An arginine on one of the target's helices sits where several of the binder's polar side chains meet. The target is a DNA-binding MarR family transcriptional regulator from Pseudonocardiaceae, and the binder is a 125-residue nanobody. Every structure and binding effect here is computed rather than measured.

Target sequence: MKPIGYYLKHLDTLINQSFDRALSDTDLTRRHWQLLNEARNGTLPDDPLVPDLVNRGWVAEGTLTPAGEAAFAATQTRVDTVRTALMGDLTVEEYTATVATLAKMAANLEKAHS

Starting nanobody: QVQLVESGGGLVQPGGSLRLSCAASGFTFSKFEMNWVRQPPGKGLEWVSDINFKGNSTTYADSVEGRFTIIRDNDKKMVYLQMTSLKTEDTAVYYCARGFGGGGGGDYLGPFDYEGQGTQVTVSS

Predicted structure:
């Protein structure tokens, strides 16, 4: 078993590579997917890629347009291949317990830093 | 003490309709996307639908689009799945699942933070 820092870094690298593959025949990136989600929920940050989403007609006034909703849905279909590969034969219980443990570790360090 | 309690399942004929409900508690409901997922007999979990914080943006798996509608009521902390034109392939245990919450920074990857106990839907003639 390797230490936690190895898995955190290695998994993030693999996730990024999986996004690259899932989006390889588009001009979209992992960051575009993140921003489409933020726009969908009205939490769009100030980001250098926001003008690109506006120019495509996907975002107006910080939220998704009808074309943006369609782009979100199409991008989600591609991202689902990443989700499927990541889950593999994991049970939902294994996945949920892993995320909950990582969240506790993050909260412990946040508390220690305050 | 996050709790999701599904209900409304049952036995229905092909072409029939059902409405599933999910009662949520233990978290700030309006700050999380919500999902329906299902587990057909002998298969893994299959994502069905999601809905954003406000309920004005929804997506659906290709297999259910046009037949299922996800709805949320943030005041009552409820999620619903209105199912119509049911097919035998829709037979599964249906779970309500808490999705992504809060703004900023996430990969929006992975299926869900938490699942309820599920409700059985059986579509059979």
């Amino acid at each position: 078993m390797k230490p936690i820092g190895y898995y955190l870094k290695h998994l993030d690298t693999l996730i990024n590579q999986s996004f690259d593959r899932a989006l390889s025949d588009t001009d979209l990136t992992r960051r575009h997917w993140q921003l489409l989600n933020e726009a969908r929920n009205g939490t769009l940050p100030d980001d250098p890629l926001v003008p690109d989403l506006v120019n495509r007609g996907w975002v107006a006034e910080g939220t998704l347009t009808p074309a943006g909703e369609a782009a979100f849905a199409a991008t989600q279909t591609r991202v689902d291949t990443v989700r499927t590969a990541l889950m593999g034969d994991l049970t939902v219980e294994e996945y949920t317990a892993t995320v909950a443990t990582l969240a506790k570790m993050a909260a412990n360090l946040e508390k220690a830093h305050s | 003490q996050v709790q999701l309690v599904e209900s409304g399942g049952g036995l229905v004929q092909p072409g029939g309709s059902l409405r599933l409900s999910c009662a949520a508690s233990g978290f700030t409901f309006s700050k999380f996307e919500m999902n329906w997922v299902r587990q057909p007999p002998g298969k893994g979990l299959e994502w069905v639908s999601d809905i954003n914080f406000k309920g004005n943006s929804t997506t659906y798996a290709d297999s259910v689009e046009g037949r299922f509608t996800i709805i949320r009521d943030n005041d009552k902390k409820m999620v619903y799945l209105q199912m119509t034109s049911l097919k035998t392939e829709d037979t599964a245990v249906y779970y309500c699942a808490r999705g992504f919450g809060g703004g900023g920074g996430g990969d929006y990857l992975g299926p869900f933070d938490y699942e309820g106990q599920g409700t059985q839907v059986t579509v059979s003639s």

Residues are numbered sequentially along each chain, not by an antibody scheme. The arginine is target R40, which faces the nanobody's CDR1 and CDR2 loops, while a long, glycine-rich binder loop reaches across neighboring helices. Each design is compared with the baseline, meaning the best design so far.

## Design 1: S57G

Binder S57, in CDR2, rests against target R40 and hydrogen-bonds to both R40 and E69. Does S57G undermine what the baseline already does well?

Result: Yes, it undermines predicted binding. The variant has no reliable pose, but glycine lacks serine's hydroxyl and loosens the backbone, and either could be responsible.

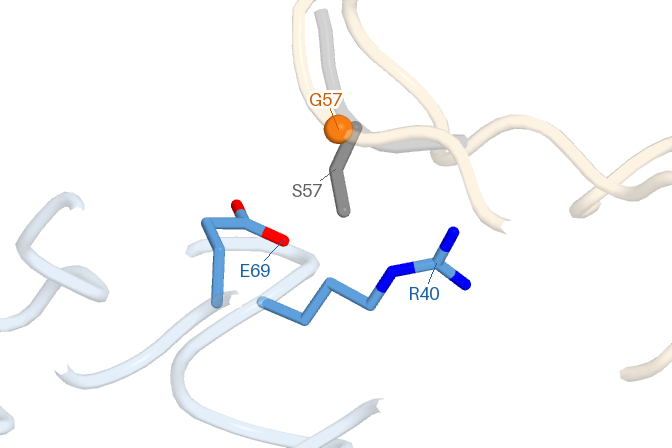
S57G beside target R40 and E69, with the old side chain in gray, the new one in orange and target residues in blue. In every panel, a dashed line is a polar contact in that particular model; the text follows the consensus of the predictions, so the two can differ.

## Design 2: T59H

Further along CDR2, T59 lies against target F72, A73 and Q76, and hydrogen-bonds to Q76. Is predicted binding worse or better with T59H?

Result: Far worse. No dependable pose emerges. Histidine's polar ring may be hard to satisfy against this partly hydrophobic patch.

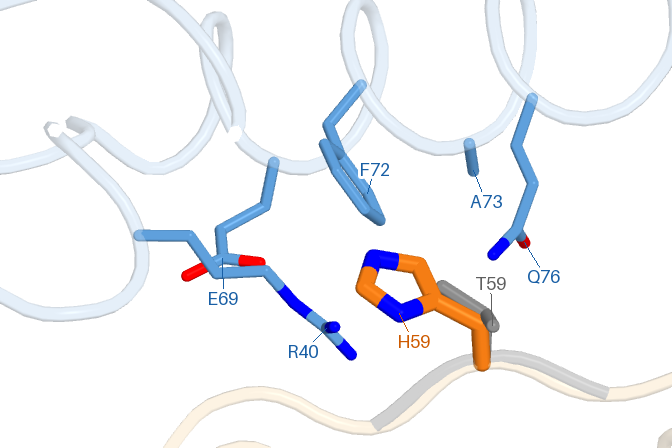
T59H laid onto the earlier design's pose, with target R40, E69, F72, A73 and Q76.

## Design 3: T59F

Phenylalanine replaces the same threonine, removing the hydroxyl beside target Q76. Quick sanity check on T59F: gain, loss, or wash?

Result: A predicted wash, so T59 stays. The ring leaves Q76 and lies against target R40, E69, F72 and A73. Packing may repay the lost hydrogen bond, which suggests that size alone is not histidine's problem.

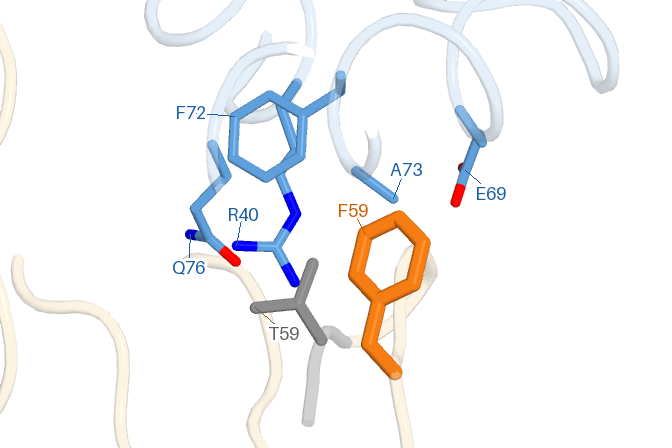
T59F among target R40, E69, F72, A73 and Q76.

## Design 4: T58Q

Binder T58, also in CDR2, only grazes target R40. Compare the T58Q variant with the baseline: which is predicted to bind more tightly?

Result: Neither; they look equivalent, and T58 stays. Glutamine is just as peripheral, so it probably has little to contribute.

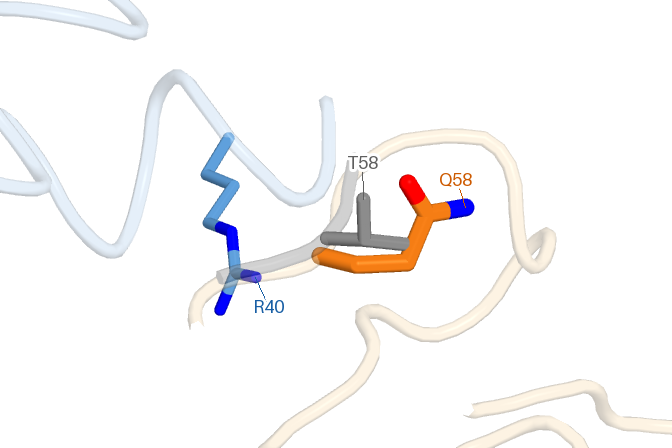
T58Q near target R40.

## Design 5: Y108N

In the long loop, binder Y108 leans on target W33, Q34 and N37. It hydrogen-bonds to E38 and, through a backbone contact, to W33. Does Y108N undermine the baseline's hold?

Result: No, it is predicted to build on it, and Y108N joins the baseline. Asparagine keeps the W33 contacts and hydrogen-bonds to N37 instead of E38. Binder F100 settles against target N37 and E38, and binder W47 against target D80, although binder T59 and D107 give up some contact. The benefit may come from how the neighbors repack around a smaller residue.

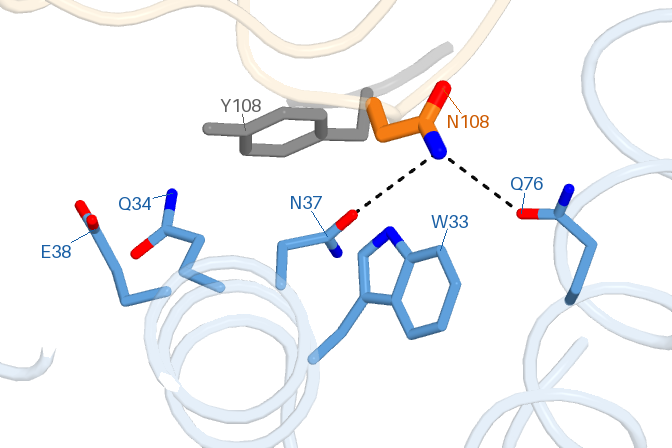
Y108N with target W33, Q34, N37, E38 and Q76.

## Design 6: F53L

Back in CDR2, F53 rests on target N41 and shares a backbone hydrogen bond with it. Is modelled binding worse or better with F53L?

Result: Worse. Leucine preserves those interactions, while binder W47 loses target D80 and binder D107 gains packing against target R30. These small shifts do not clearly explain the drop.

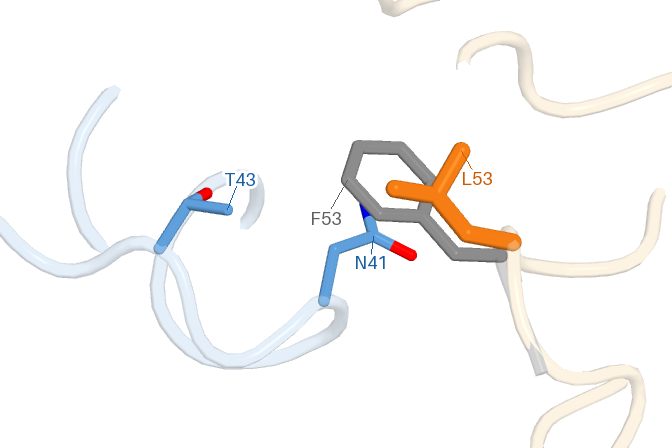
F53L beside target N41 and T43.

## Design 7: E33H/F53T/Y114T

Binder E33, in CDR1, forms a salt bridge with target R40 and hydrogen-bonds to N41, which binder F53 also touches. Binder Y114, after the long loop, contacts target V92, Y95 and T96. Is E33H/F53T/Y114T a gain, a loss, or a wash?

Result: A large predicted loss, with no trustworthy pose. Removing a negative charge beside R40 is a plausible cause, but the three substitutions cannot be judged separately here.

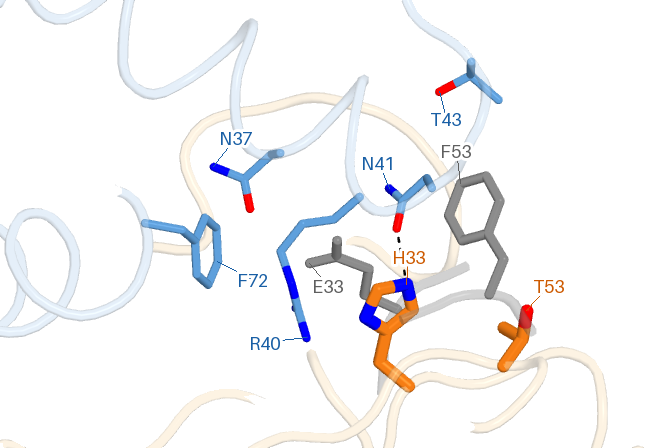
E33H/F53T with target N37, R40, N41, T43 and F72.

## Design 8: D50E

Binder D50, in CDR2, makes its own salt bridge to target R40 and hydrogen-bonds to Q76. Between the D50E variant and the baseline, which is expected to bind more tightly?

Result: The baseline, by a wide margin. The variant cannot be placed with confidence. Glutamate keeps the charge but adds a methylene, so the site probably depends on exactly where the carboxylate sits.

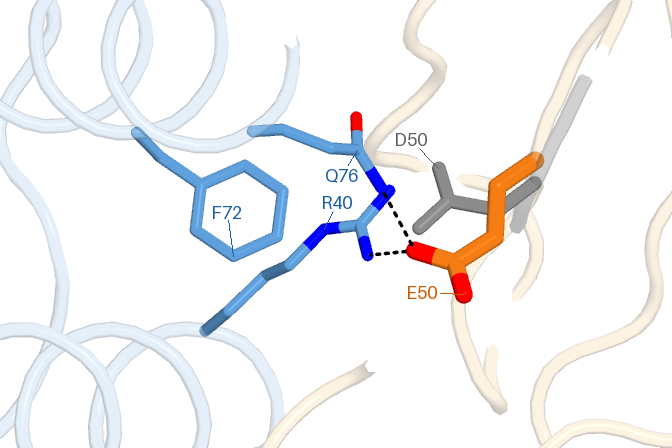
D50E near target R40, F72 and Q76.

## Design 9: F100V

Near the start of the long loop, binder F100 lies against target N37 and E38. Does F100V undermine what the baseline does well?

Result: Yes, predicted binding falls sharply, and the pose is uncertain. Valine is short and branches close to the backbone, so it may both lose the ring's packing and distort the loop.

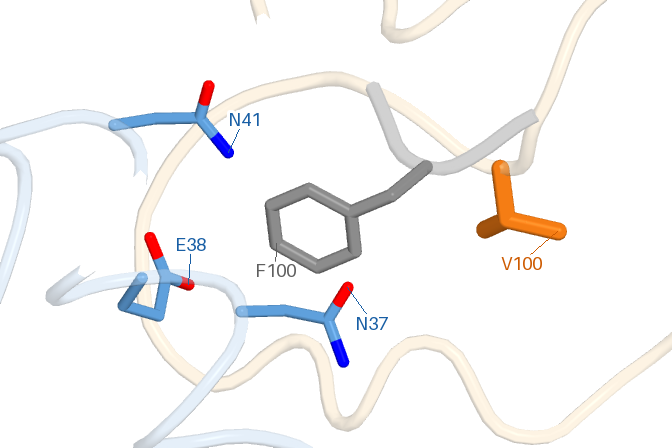
F100V laid onto the earlier design's pose, with target N37, E38 and N41.

## Design 10: F100G

Glycine removes the same side chain from target N37 and E38 altogether. Is predicted binding worse or better with F100G?

Result: Worse, so F100 stays. G100 makes no lasting target contact, and contacts shift elsewhere: binder G105 gains a backbone hydrogen bond to target E38, while binder L45, W47 and Y114 lose some packing. Glycine's flexibility may explain why the loss is milder than with valine.

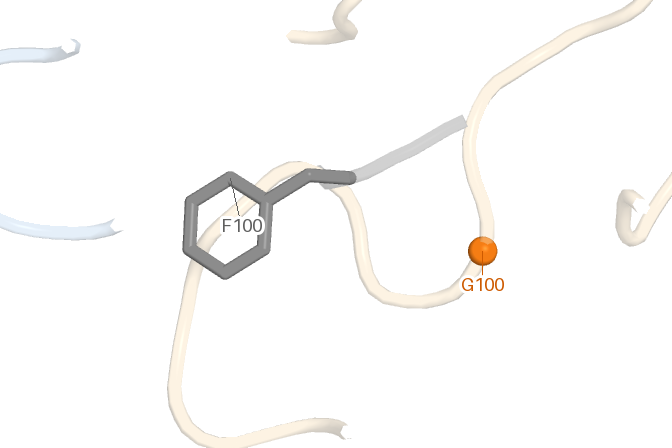
F100G, with the old binder laid onto the new pose and no target residue close enough to draw.

## Design 11: D113L

At the far end of the long loop, binder D113 only brushes target V99. Quick check on D113L: gain, loss, or wash?

Result: A predicted gain, and D113L joins Y108N in the baseline. Leucine only skims target V92, Y95 and T96, but the pose shifts. Binder G105 and D107 gain backbone hydrogen bonds to target Q34 and W33 respectively, while framework residues L45 and W47 lose packing. Removing a charge near a hydrophobic surface may let the loop settle better.

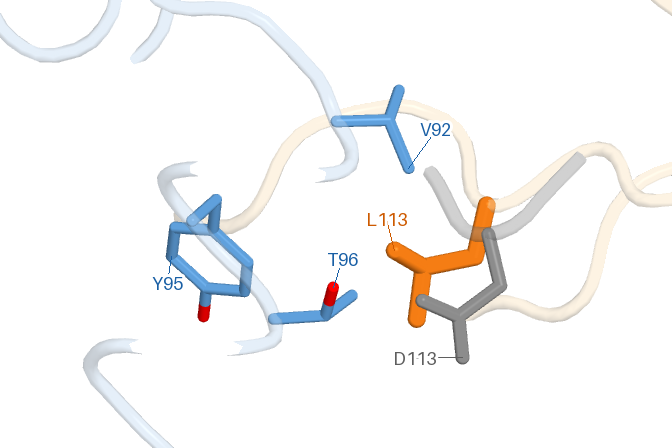
D113L near target V92, Y95 and T96, with the old binder laid onto the new pose.

## Design 12: F112W

Next door, binder F112 lies against target R83. Compare the F112W variant with the baseline: which has the tighter predicted binding?

Result: Neither; they come out about level, and F112 stays. Tryptophan rests on the same arginine, and its larger ring apparently finds nothing more to use.

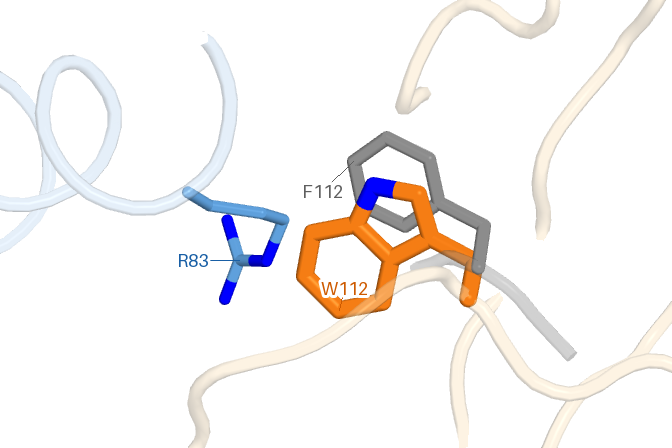
F112W beside target R83.

## Design 13: F53A/G106Y/D107Y

Binder F53 contacts target N41, and binder G106 has a backbone hydrogen bond to target N37. Binder D107 forms a salt bridge with target R30 and hydrogen-bonds to W33 and Q34. Does F53A/G106Y/D107Y undermine the baseline?

Result: Yes, predicted binding weakens. Y106 packs against target W33, Q34 and N37, but A53 hardly reaches N41 and Y107 has no stable partner. The lost interactions probably outweigh the new packing, though no single substitution can be blamed.

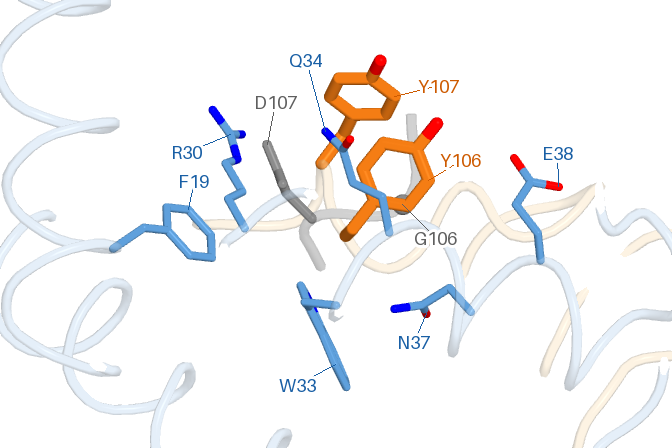
G106Y/D107Y with target F19, R30, W33, Q34, N37 and E38.

## Design 14: E33Q

Binder E33 pairs its charge with target R40 and both touches and hydrogen-bonds to N41. Glutamine has a similar shape but is neutral. Is computed binding worse or better with E33Q?

Result: Far worse. The salt bridge becomes a hydrogen bond, this residue's N41 contacts vanish, and binder F53 also loses its backbone bond to N41. This points to the charge as important for holding the region together.

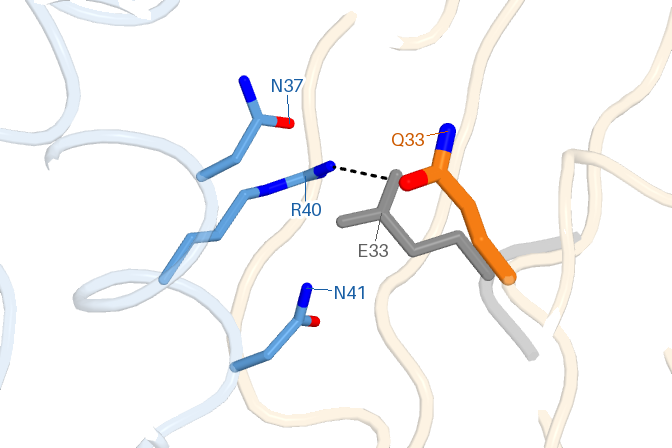
E33Q beside target N37, R40 and N41.

## Design 15: F53T/N108Y/F112Y

In the baseline, binder F53 contacts target N41 and binder F112 contacts target R83, while binder N108 now only grazes target N37 and R83. Is F53T/N108Y/F112Y a gain, a loss, or a wash?

Result: A predicted gain, and all three substitutions carry forward. T53 adds a hydrogen bond to N41, and Y112 adds one to R83. The restored Y108 packs against target N37 and E38 and hydrogen-bonds to E38. Each new hydroxyl appears to find a polar partner, but the credit belongs to the set. Design 5 favors asparagine at 108, so the preference there may depend on the pose and its neighbors.

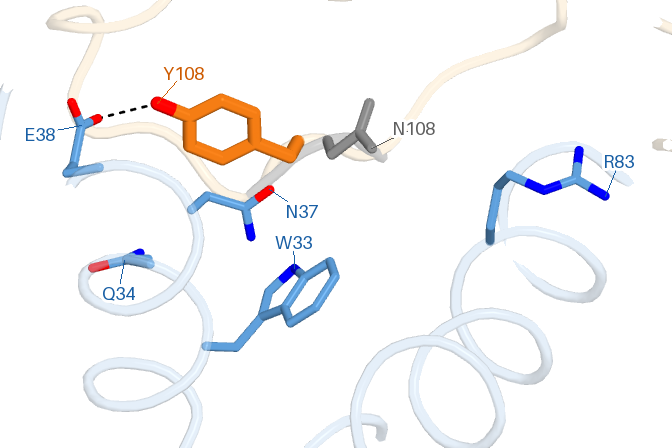
N108Y with target W33, Q34, N37, E38 and R83.

## Design 16: Y108F

Binder Y108 lies against target N37 and E38, and phenylalanine removes only the hydroxyl that bonds to E38. Which is predicted to bind more tightly, the Y108F variant or the baseline?

Result: The baseline, so Y108 stays. The ring contacts target R83 instead, and binder D107 and L109 lose backbone hydrogen bonds to target W33 and Y95 respectively. A polar group here, which asparagine also offers, probably helps position the loop.

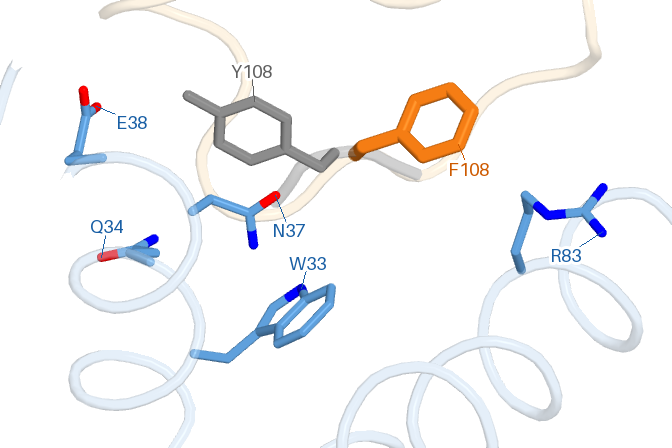
Y108F with target W33, Q34, N37, E38 and R83.

## What this target wants

The best overall is design 15, which differs from the start by F53T/F112Y/D113L. It is predicted to bind far better than the start, with a confidently modelled interface.

Final nanobody: QVQLVESGGGLVQPGGSLRLSCAASGFTFSKFEMNWVRQPPGKGLEWVSDINTKGNSTTYADSVEGRFTIIRDNDKKMVYLQMTSLKTEDTAVYYCARGFGGGGGGDYLGPYLYEGQGTQVTVSS

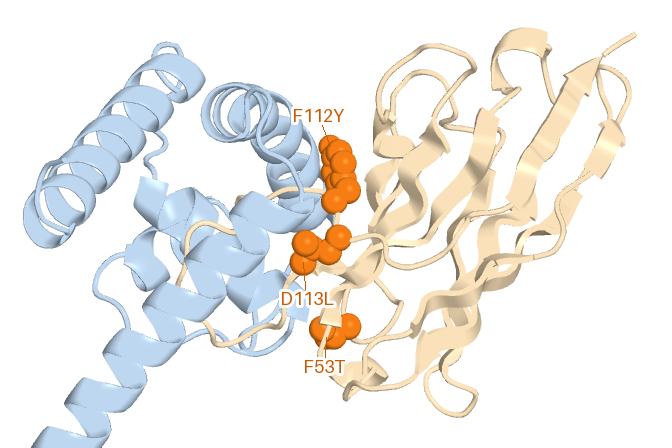
The whole final complex, with the target in pale blue, the binder in pale orange and side chains that differ from the start as orange spheres.

Above all, the predictions favor precisely placed negative charges around target R40: glutamate at binder position 33 and aspartate at 50, supported by S57. Nearby, position 59 accepts threonine or phenylalanine against target F72 and A73.

They also favor side chains that both pack and hydrogen-bond. Binder T53, Y108 and Y112 do so as a set, against target N41, E38 and R83 respectively. In the long loop, the favored design keeps an aromatic residue at 100, pairs D107 with target R30, and has leucine rather than aspartate at 113. Binder L109 and P111, which are never varied, cover the hydrophobic surface of target F19, L86, M87, V92 and Y95.

The predictions argue against neutralizing E33, lengthening D50, or placing glycine at 57, histidine at 59, leucine at 53, valine or glycine at 100, or phenylalanine at 108. Extra bulk alone, as glutamine at 58 or tryptophan at 112, brings no predicted benefit.